Student: The target is a eukaryotic peptidylprolyl isomerase: MEWIPVSKDGQVKKRIITQGSGAELPPHGSKVSVHYTGTLTNGKKFDSSVDRGTPFSFNLGLGQVIRGWDLGVKTMKKGEKAILEIPSEYAYGSQEIPKLIPANSTLIFEVELLSWK
The starting binder is a nanobody: QVQLVETGGGLVQPGGSLRLSCTASGFTFSYYAMNWVRQAPGKGLEWLSGIRGYGGTAYYADSVKGRFTISRDNAKNTLYLQMNSLQPDDTAVYFCAKPASLVAFGGNVEDFDIWGQGTQVTVSS

Co-folded model of the target and the binder:
Amino acid sequence: MEWIPVSKDGQVKKRIITQGSGAELPPHGSKVSVHYTGTLTNGKKFDSSVDRGTPFSFNLGLGQVIRGWDLGVKTMKKGEKAILEIPSEYAYGSQEIPKLIPANSTLIFEVELLSWK
Amino acid sequence: QVQLVETGGGLVQPGGSLRLSCTASGFTFSYYAMNWVRQAPGKGLEWLSGIRGYGGTAYYADSVKGRFTISRDNAKNTLYLQMNSLQPDDTAVYFCAKPASLVAFGGNVEDFDIWGQGTQVTVSS
């Protein structure tokens, strides 16, 4: 399985774990529904919609989420599960979230695109 | 017990100013983007502004840009909204809210999992 660049500069990448179906990608502005788990590069989990038991939704491409998610999720097919590797510039940058996400952290997300509308 | 409590609403004349506060308890306030949302009489929810947990980056709906300023004090678990140049169509119940997800900043009120009870702002002569 290869890393696929999803940003123009190649810094945000995805690796497909489960192929999605069909040829369609979610349109810009559509309300996407995902499950995700976020970890640091050392494997420490910091957030998960799976743990909460409820899918997470947002309107794609509108800056409602960290930039790496807008770039990555727009490339995903329905039912696709992928690992997003998001450098700090496309996440929280030099700002830490104390005791949770160090400054300048690369974030790893396993994301499953469930649907959109 | 997770709670958001808004204060600072009231009656103000057109052109006036108000500062709203929202005090959080029962969760780690600084981890989450915090948001202000309003509901005018007979209208739906309108997202107004959000601010990241750290770094102070703030976002505004076009309807309030330049008039409203969001801020936060993480040491006091308090979110603020400074509202200037208020007009009658700013009359609404104002809520603070947070998204469930750390990756979310705001803009989509349907993703907010914790809401305050709201504070009434009335702009009338």
Where do they meet?

Tutor: At a target pocket lined by Tyr36, Phe46, Phe56, Ile66, Trp69, Tyr92 and Phe109, and its neighboring loops. Numbering is sequential along each chain, with no antibody scheme. All structures and binding outcomes here come from computation rather than measurement.

Student: With that binder as the baseline, does mutating leucine 102 to phenylalanine, valine 103 to threonine and alanine 104 to lysine gain or lose affinity?

Tutor: It loses a lot of predicted affinity. In CDR3, Phe102 gives up packing against target Phe46 and a backbone hydrogen bond to Asp47, while Thr103 loses target Ile66. Lys104 still meets target Phe56. Together, the mutations seem to unseat the loop.

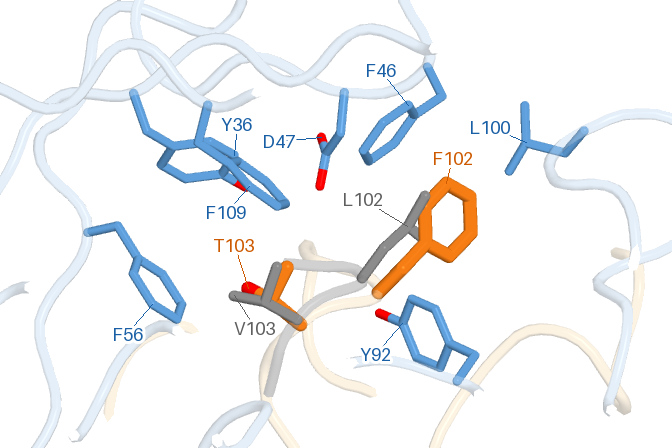
Leucine 102 to phenylalanine and valine 103 to threonine, old side chains gray and new orange, with target Phe46 and Asp47 in blue. Each close-up shows one of several predicted models, with close polar atoms joined by dashes; a bond that most other predictions lack is treated as absent in the text.

Student: Would tyrosine 31 to arginine and valine 103 to tryptophan make the complex more or less stable?

Tutor: Far less stable, as modelled, with no reliable placement of the binder. Val103 sits against target Ile66, Trp69 and Phe109, where tryptophan probably cannot fit, though replacing Tyr31 in CDR1 may also hurt.

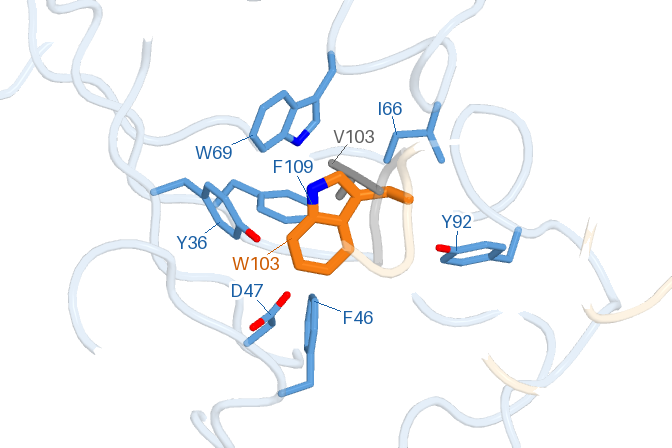
Valine 103 to tryptophan, with target Ile66, Trp69 and Phe109.

Student: Is binding better with proline 99 to isoleucine and serine 101 to alanine?

Tutor: Yes, predicted binding is better, and this becomes the baseline. Ala101 trades serine's hydrogen bond to target Tyr36 for packing, plausibly suiting the aromatic surroundings. The binder's Val103 and Phe105 also gain contact with target Tyr92. Neither residue at 99 touches the target consistently here, so any contribution is probably indirect.

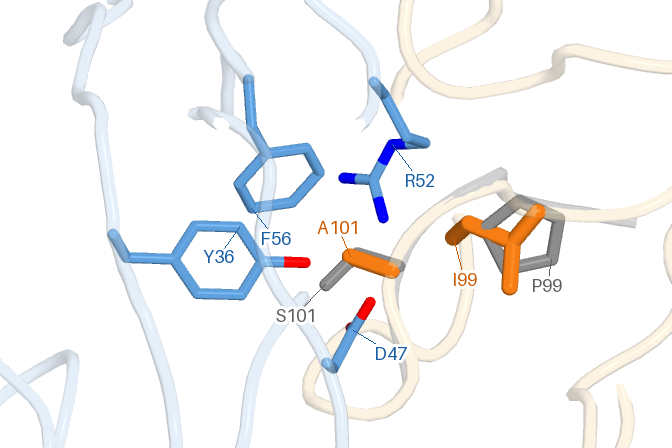
Proline 99 to isoleucine and serine 101 to alanine, with target Tyr36 and Phe56.

Student: Does affinity rise or fall with phenylalanine 105 to leucine and aspartate 111 to asparagine?

Tutor: Computed affinity falls sharply. Leu105 keeps the backbone hydrogen bond with target Gln64 but loses Ile66 and Tyr92, suggesting that the ring's reach matters. Asn111 adds a hydrogen bond to target Ser57 without rescuing the variant.

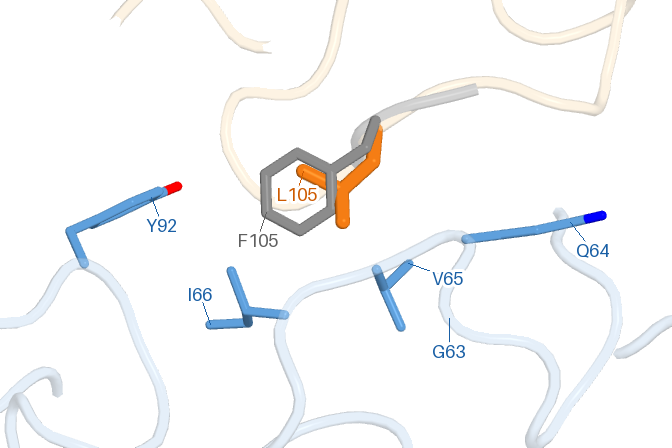
Phenylalanine 105 to leucine, with target Ile66 and Tyr92.

Student: How stable is the complex with tyrosine 31 to alanine, tyrosine 54 to leucine and glutamate 110 to tyrosine?

Tutor: Less stable, in the prediction. The original tyrosines rest on the target loop around Ile97, which their smaller replacements only graze. Tyr110 still touches target Lys31 but cannot form glutamate's salt bridge. Any of these losses could contribute.

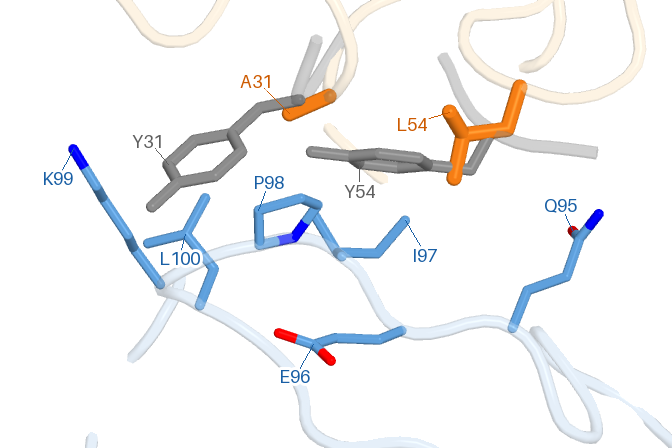
Tyrosine 31 to alanine and tyrosine 54 to leucine, with target Ile97 and Pro98.

Student: Do glycine 55 to asparagine and phenylalanine 105 to tyrosine improve binding?

Tutor: No, modelled binding is worse. In CDR2, Asn55 merely brushes target Gln95, as glycine does. Tyr105 loses contact with target Tyr92, perhaps because its added hydroxyl fits poorly there.

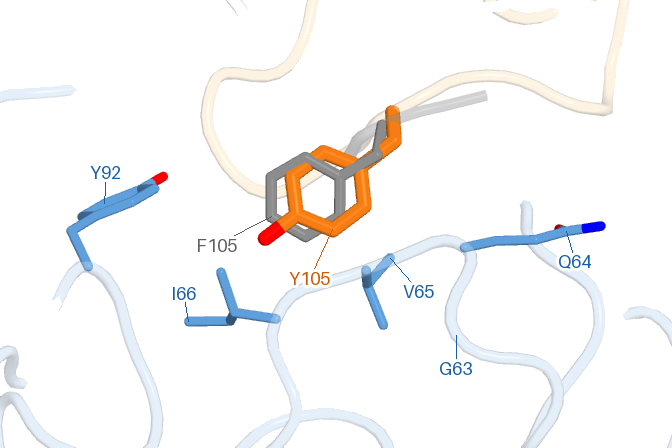
Phenylalanine 105 to tyrosine, with target Ile66 and Tyr92.

Student: Is affinity gained or lost with tyrosine 54 to phenylalanine and aspartate 111 to arginine?

Tutor: A large loss is predicted. Phe54 preserves the packing against target Gln95, Ile97 and Pro98. Arg111 reaches target Ser57 and Gln64, while binder Phe105 loses target Tyr92. The long, oppositely charged arginine may disturb CDR3, but its effect is not isolated.

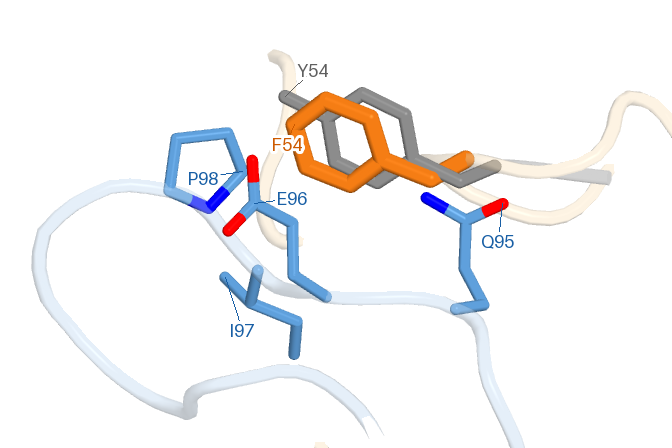
Tyrosine 54 to phenylalanine, with target Gln95, Ile97 and Pro98.

Student: Would alanine 104 to glycine, glutamate 110 to aspartate and phenylalanine 112 to leucine raise or lower the complex's stability?

Tutor: They raise its computed stability, and all three enter the baseline. Gly104 only skims target Phe56, where alanine packs, Asp110 retains the salt bridge to target Lys31, and position 112 still has no lasting contact. The loop may settle differently, since Leu102 gains target Leu100 and Asn108 hydrogen-bonds to target Asn59.

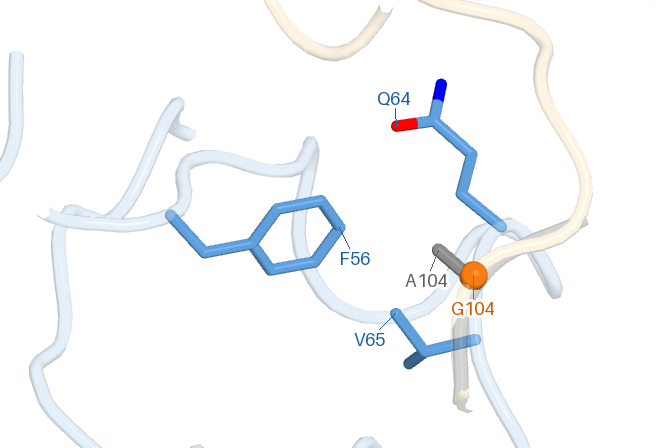
Alanine 104 to glycine, with target Phe56, Gln64 and Val65.

Student: Does it bind better with glycine 104 to aspartate, phenylalanine 105 to aspartate and glycine 107 to asparagine?

Tutor: No, far worse by prediction, and no dependable bound structure emerges. Phe105 normally lies against target Val65, Ile66 and Tyr92. Removing that ring and bringing two negative charges to a greasy surface is probably costly.

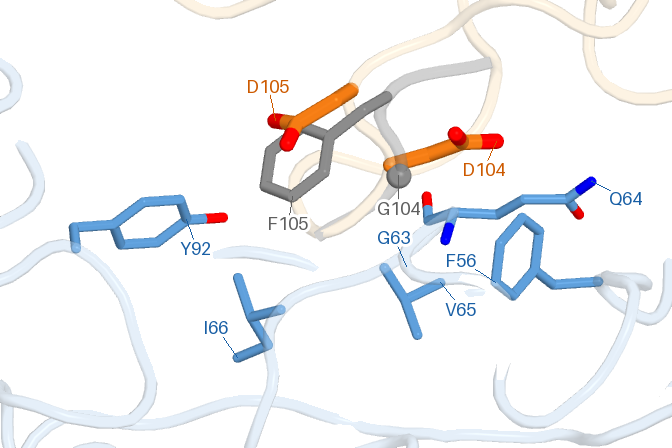
Glycine 104 and phenylalanine 105 each to aspartate, with target Val65, Ile66 and Tyr92.

Student: Which way does affinity move with glycine 55 to threonine and alanine 101 to isoleucine?

Tutor: Predicted affinity drops steeply. Thr55 remains marginal beside target Gln95. Ile101 extends to target Trp69, but Leu102 loses target Phe46 and Tyr54 loses target Pro98. Extra bulk in the pocket may displace other contacts.

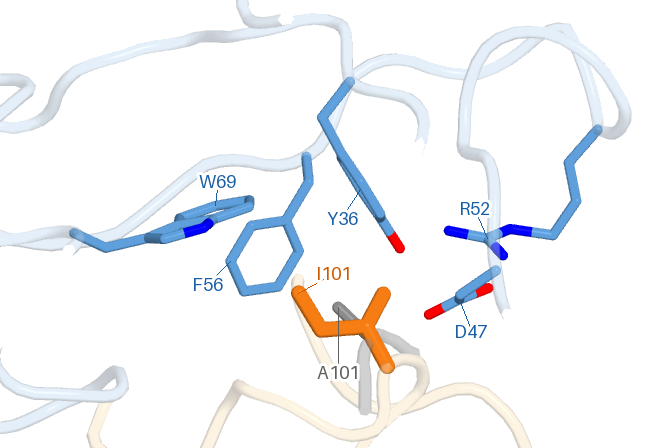
Alanine 101 to isoleucine, with target Tyr36, Phe56 and Trp69.

Student: Is the complex more or less stable with tyrosine 54 to arginine and glycine 107 to tyrosine?

Tutor: Less stable, as computed. Arg54 hydrogen-bonds to the backbone of target Glu96 but sacrifices packing against Gln95 and Ile97. Tyr107 exchanges a backbone hydrogen bond to target Gln64 for packing. Apparently the new contacts do not repay the old.

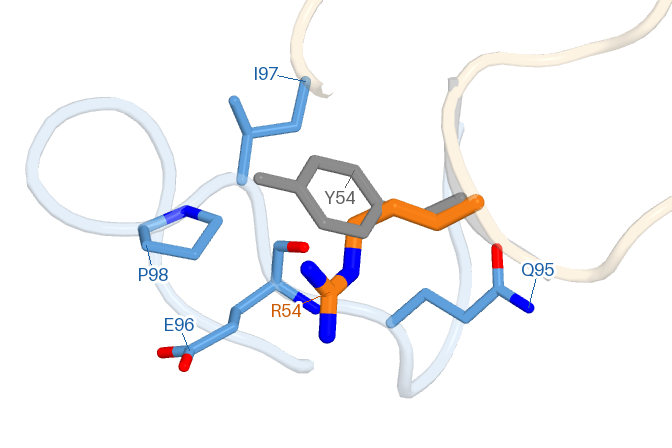
Tyrosine 54 to arginine, with target Gln95, Glu96 and Ile97.

Student: Is binding better with alanine 101, valine 103 and phenylalanine 105 all mutated to tyrosine?

Tutor: No, it is expected to be far worse, and the binder's position becomes uncertain. Ala101 and Val103 already touch the pocket's aromatic walls, so large rings probably overfill it.

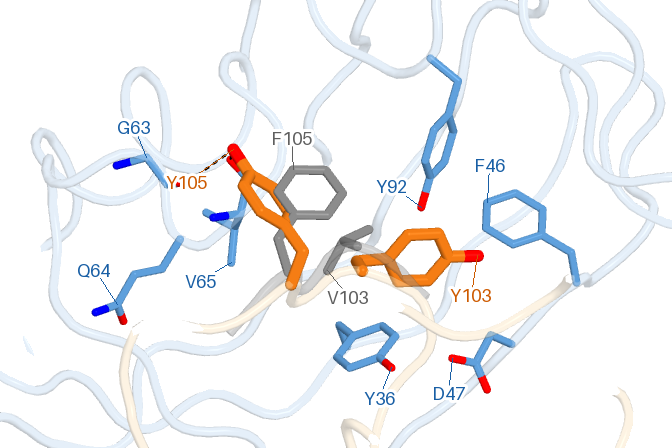
Valine 103 and phenylalanine 105 each to tyrosine, with target Tyr36, Phe46 and Tyr92.

Student: Does the variant with alanine 100 to leucine and valine 103 to threonine gain or lose affinity?

Tutor: It loses predicted affinity, although binder Leu100 now packs against target Arg52 and Phe56. Thr103 keeps valine's packing partners but loses the backbone hydrogen bond to target Tyr92. Threonine matches valine's shape, yet burying its hydroxyl among nonpolar residues likely carries a penalty.

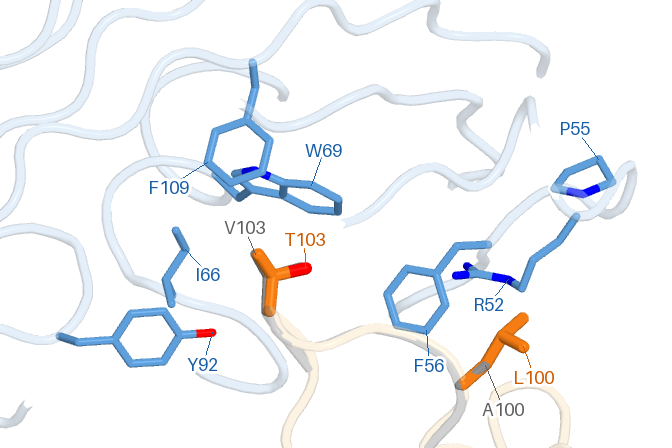
Alanine 100 to leucine and valine 103 to threonine, with target Arg52, Trp69 and Tyr92.

Student: Would glycine 106 to tyrosine and aspartate 111 to glycine leave the complex more or less stable?

Tutor: More stable, as modelled, so both join the baseline. Where glycine hardly reaches target Gln64, Tyr106 lies against Gly63 and Gln64 and hydrogen-bonds to the Leu62 backbone. A ring with a polar tip seems suited to this loop. Gly111 largely releases target Phe56, while Asn108 gains target Phe58. Either mutation could be responsible.

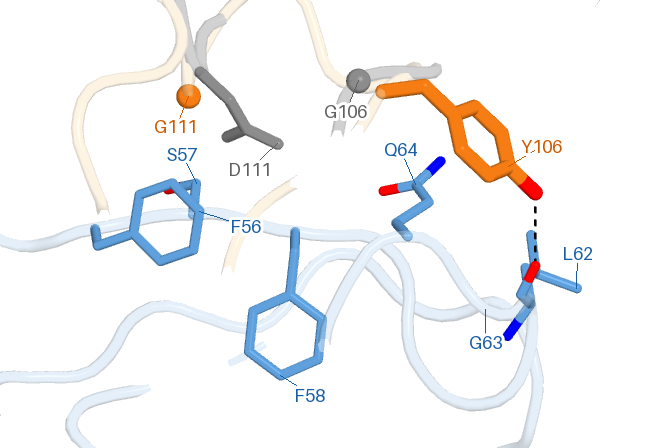
Glycine 106 to tyrosine and aspartate 111 to glycine, with target Phe56, Leu62 and Gln64.

Student: Do leucine 102 to isoleucine, glycine 104 to alanine and phenylalanine 105 to leucine improve binding?

Tutor: No, computed binding is worse. Ala104 regains target Phe56, but Ile102 loses target Phe46 and Leu105 loses target Tyr92. Their backbone hydrogen bonds survive, suggesting that side-chain shape matters even among hydrophobic residues.

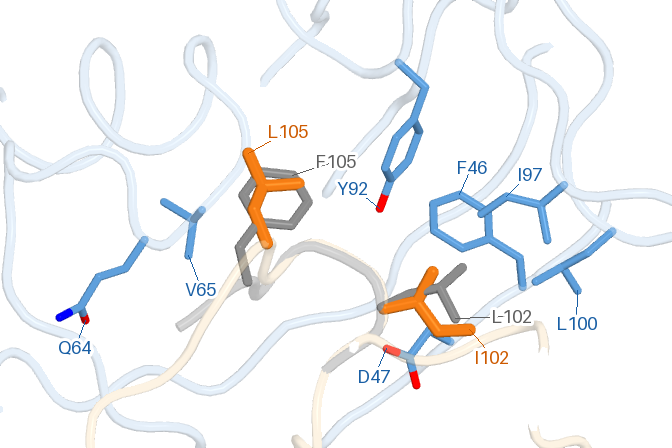
Leucine 102 to isoleucine and phenylalanine 105 to leucine, with target Phe46 and Tyr92.

Student: Does affinity rise or fall with tyrosine 31 to leucine and phenylalanine 105 to asparagine?

Tutor: It is predicted to fall. Leu31 still meets target Ile97 and Leu100 but lacks tyrosine's hydrogen bond to the Pro98 backbone. Asn105 bonds to the backbones of target Gly63 and Val65 while losing Ile66 and Tyr92, probably a poor exchange for aromatic packing.

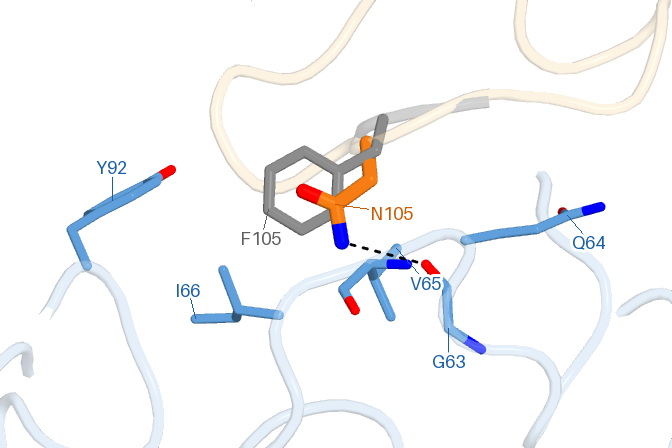
Phenylalanine 105 to asparagine, with target Gly63, Val65 and Tyr92.

Student: Which design comes out best overall?

Tutor: The one carrying Ile99, Ala101, Gly104, Tyr106, Asp110, Gly111 and Leu112, with a confidently modelled interface and far better predicted binding than the start: QVQLVETGGGLVQPGGSLRLSCTASGFTFSYYAMNWVRQAPGKGLEWLSGIRGYGGTAYYADSVKGRFTISRDNAKNTLYLQMNSLQPDDTAVYFCAKIAALVGFYGNVDGLDIWGQGTQVTVSS

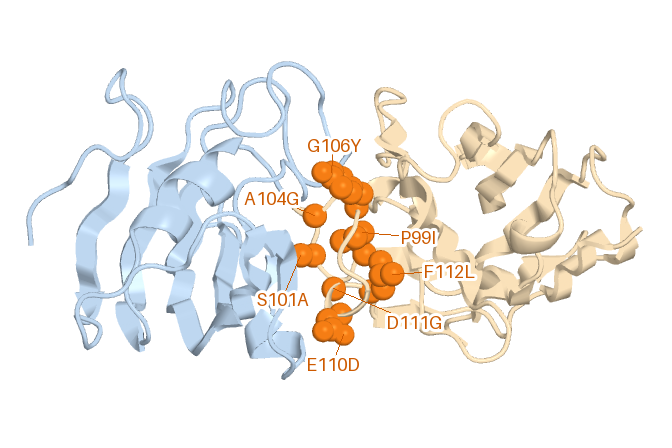
The final complex, target pale blue and binder pale orange, with side chains that differ from the start as orange spheres.

Student: So what does this target want from a binder?

Tutor: The predictions favor a closely fitted, hydrophobic CDR3: small Ala101 against target Tyr36, Leu102 against target Phe46, Val103 against target Trp69 and Phe109, and Phe105 reaching target Ile66 and Tyr92. The loop's backbone hydrogen-bonds to target Asp47, Gln64, Ile66 and Tyr92.

Around the pocket, they favor binder tyrosines at 31 and 54 on the target's Ile97 loop, another at 106 by target Gly63, glycines at 104 and 111, and an acidic residue at 110 facing target Lys31. They disfavor bulk at binder positions 101 and 103, polarity at 103 and 105, charge at 104, arginine at 111, and replacing Leu102 or Phe105. Because the mutations come in groups, each preference remains an inference.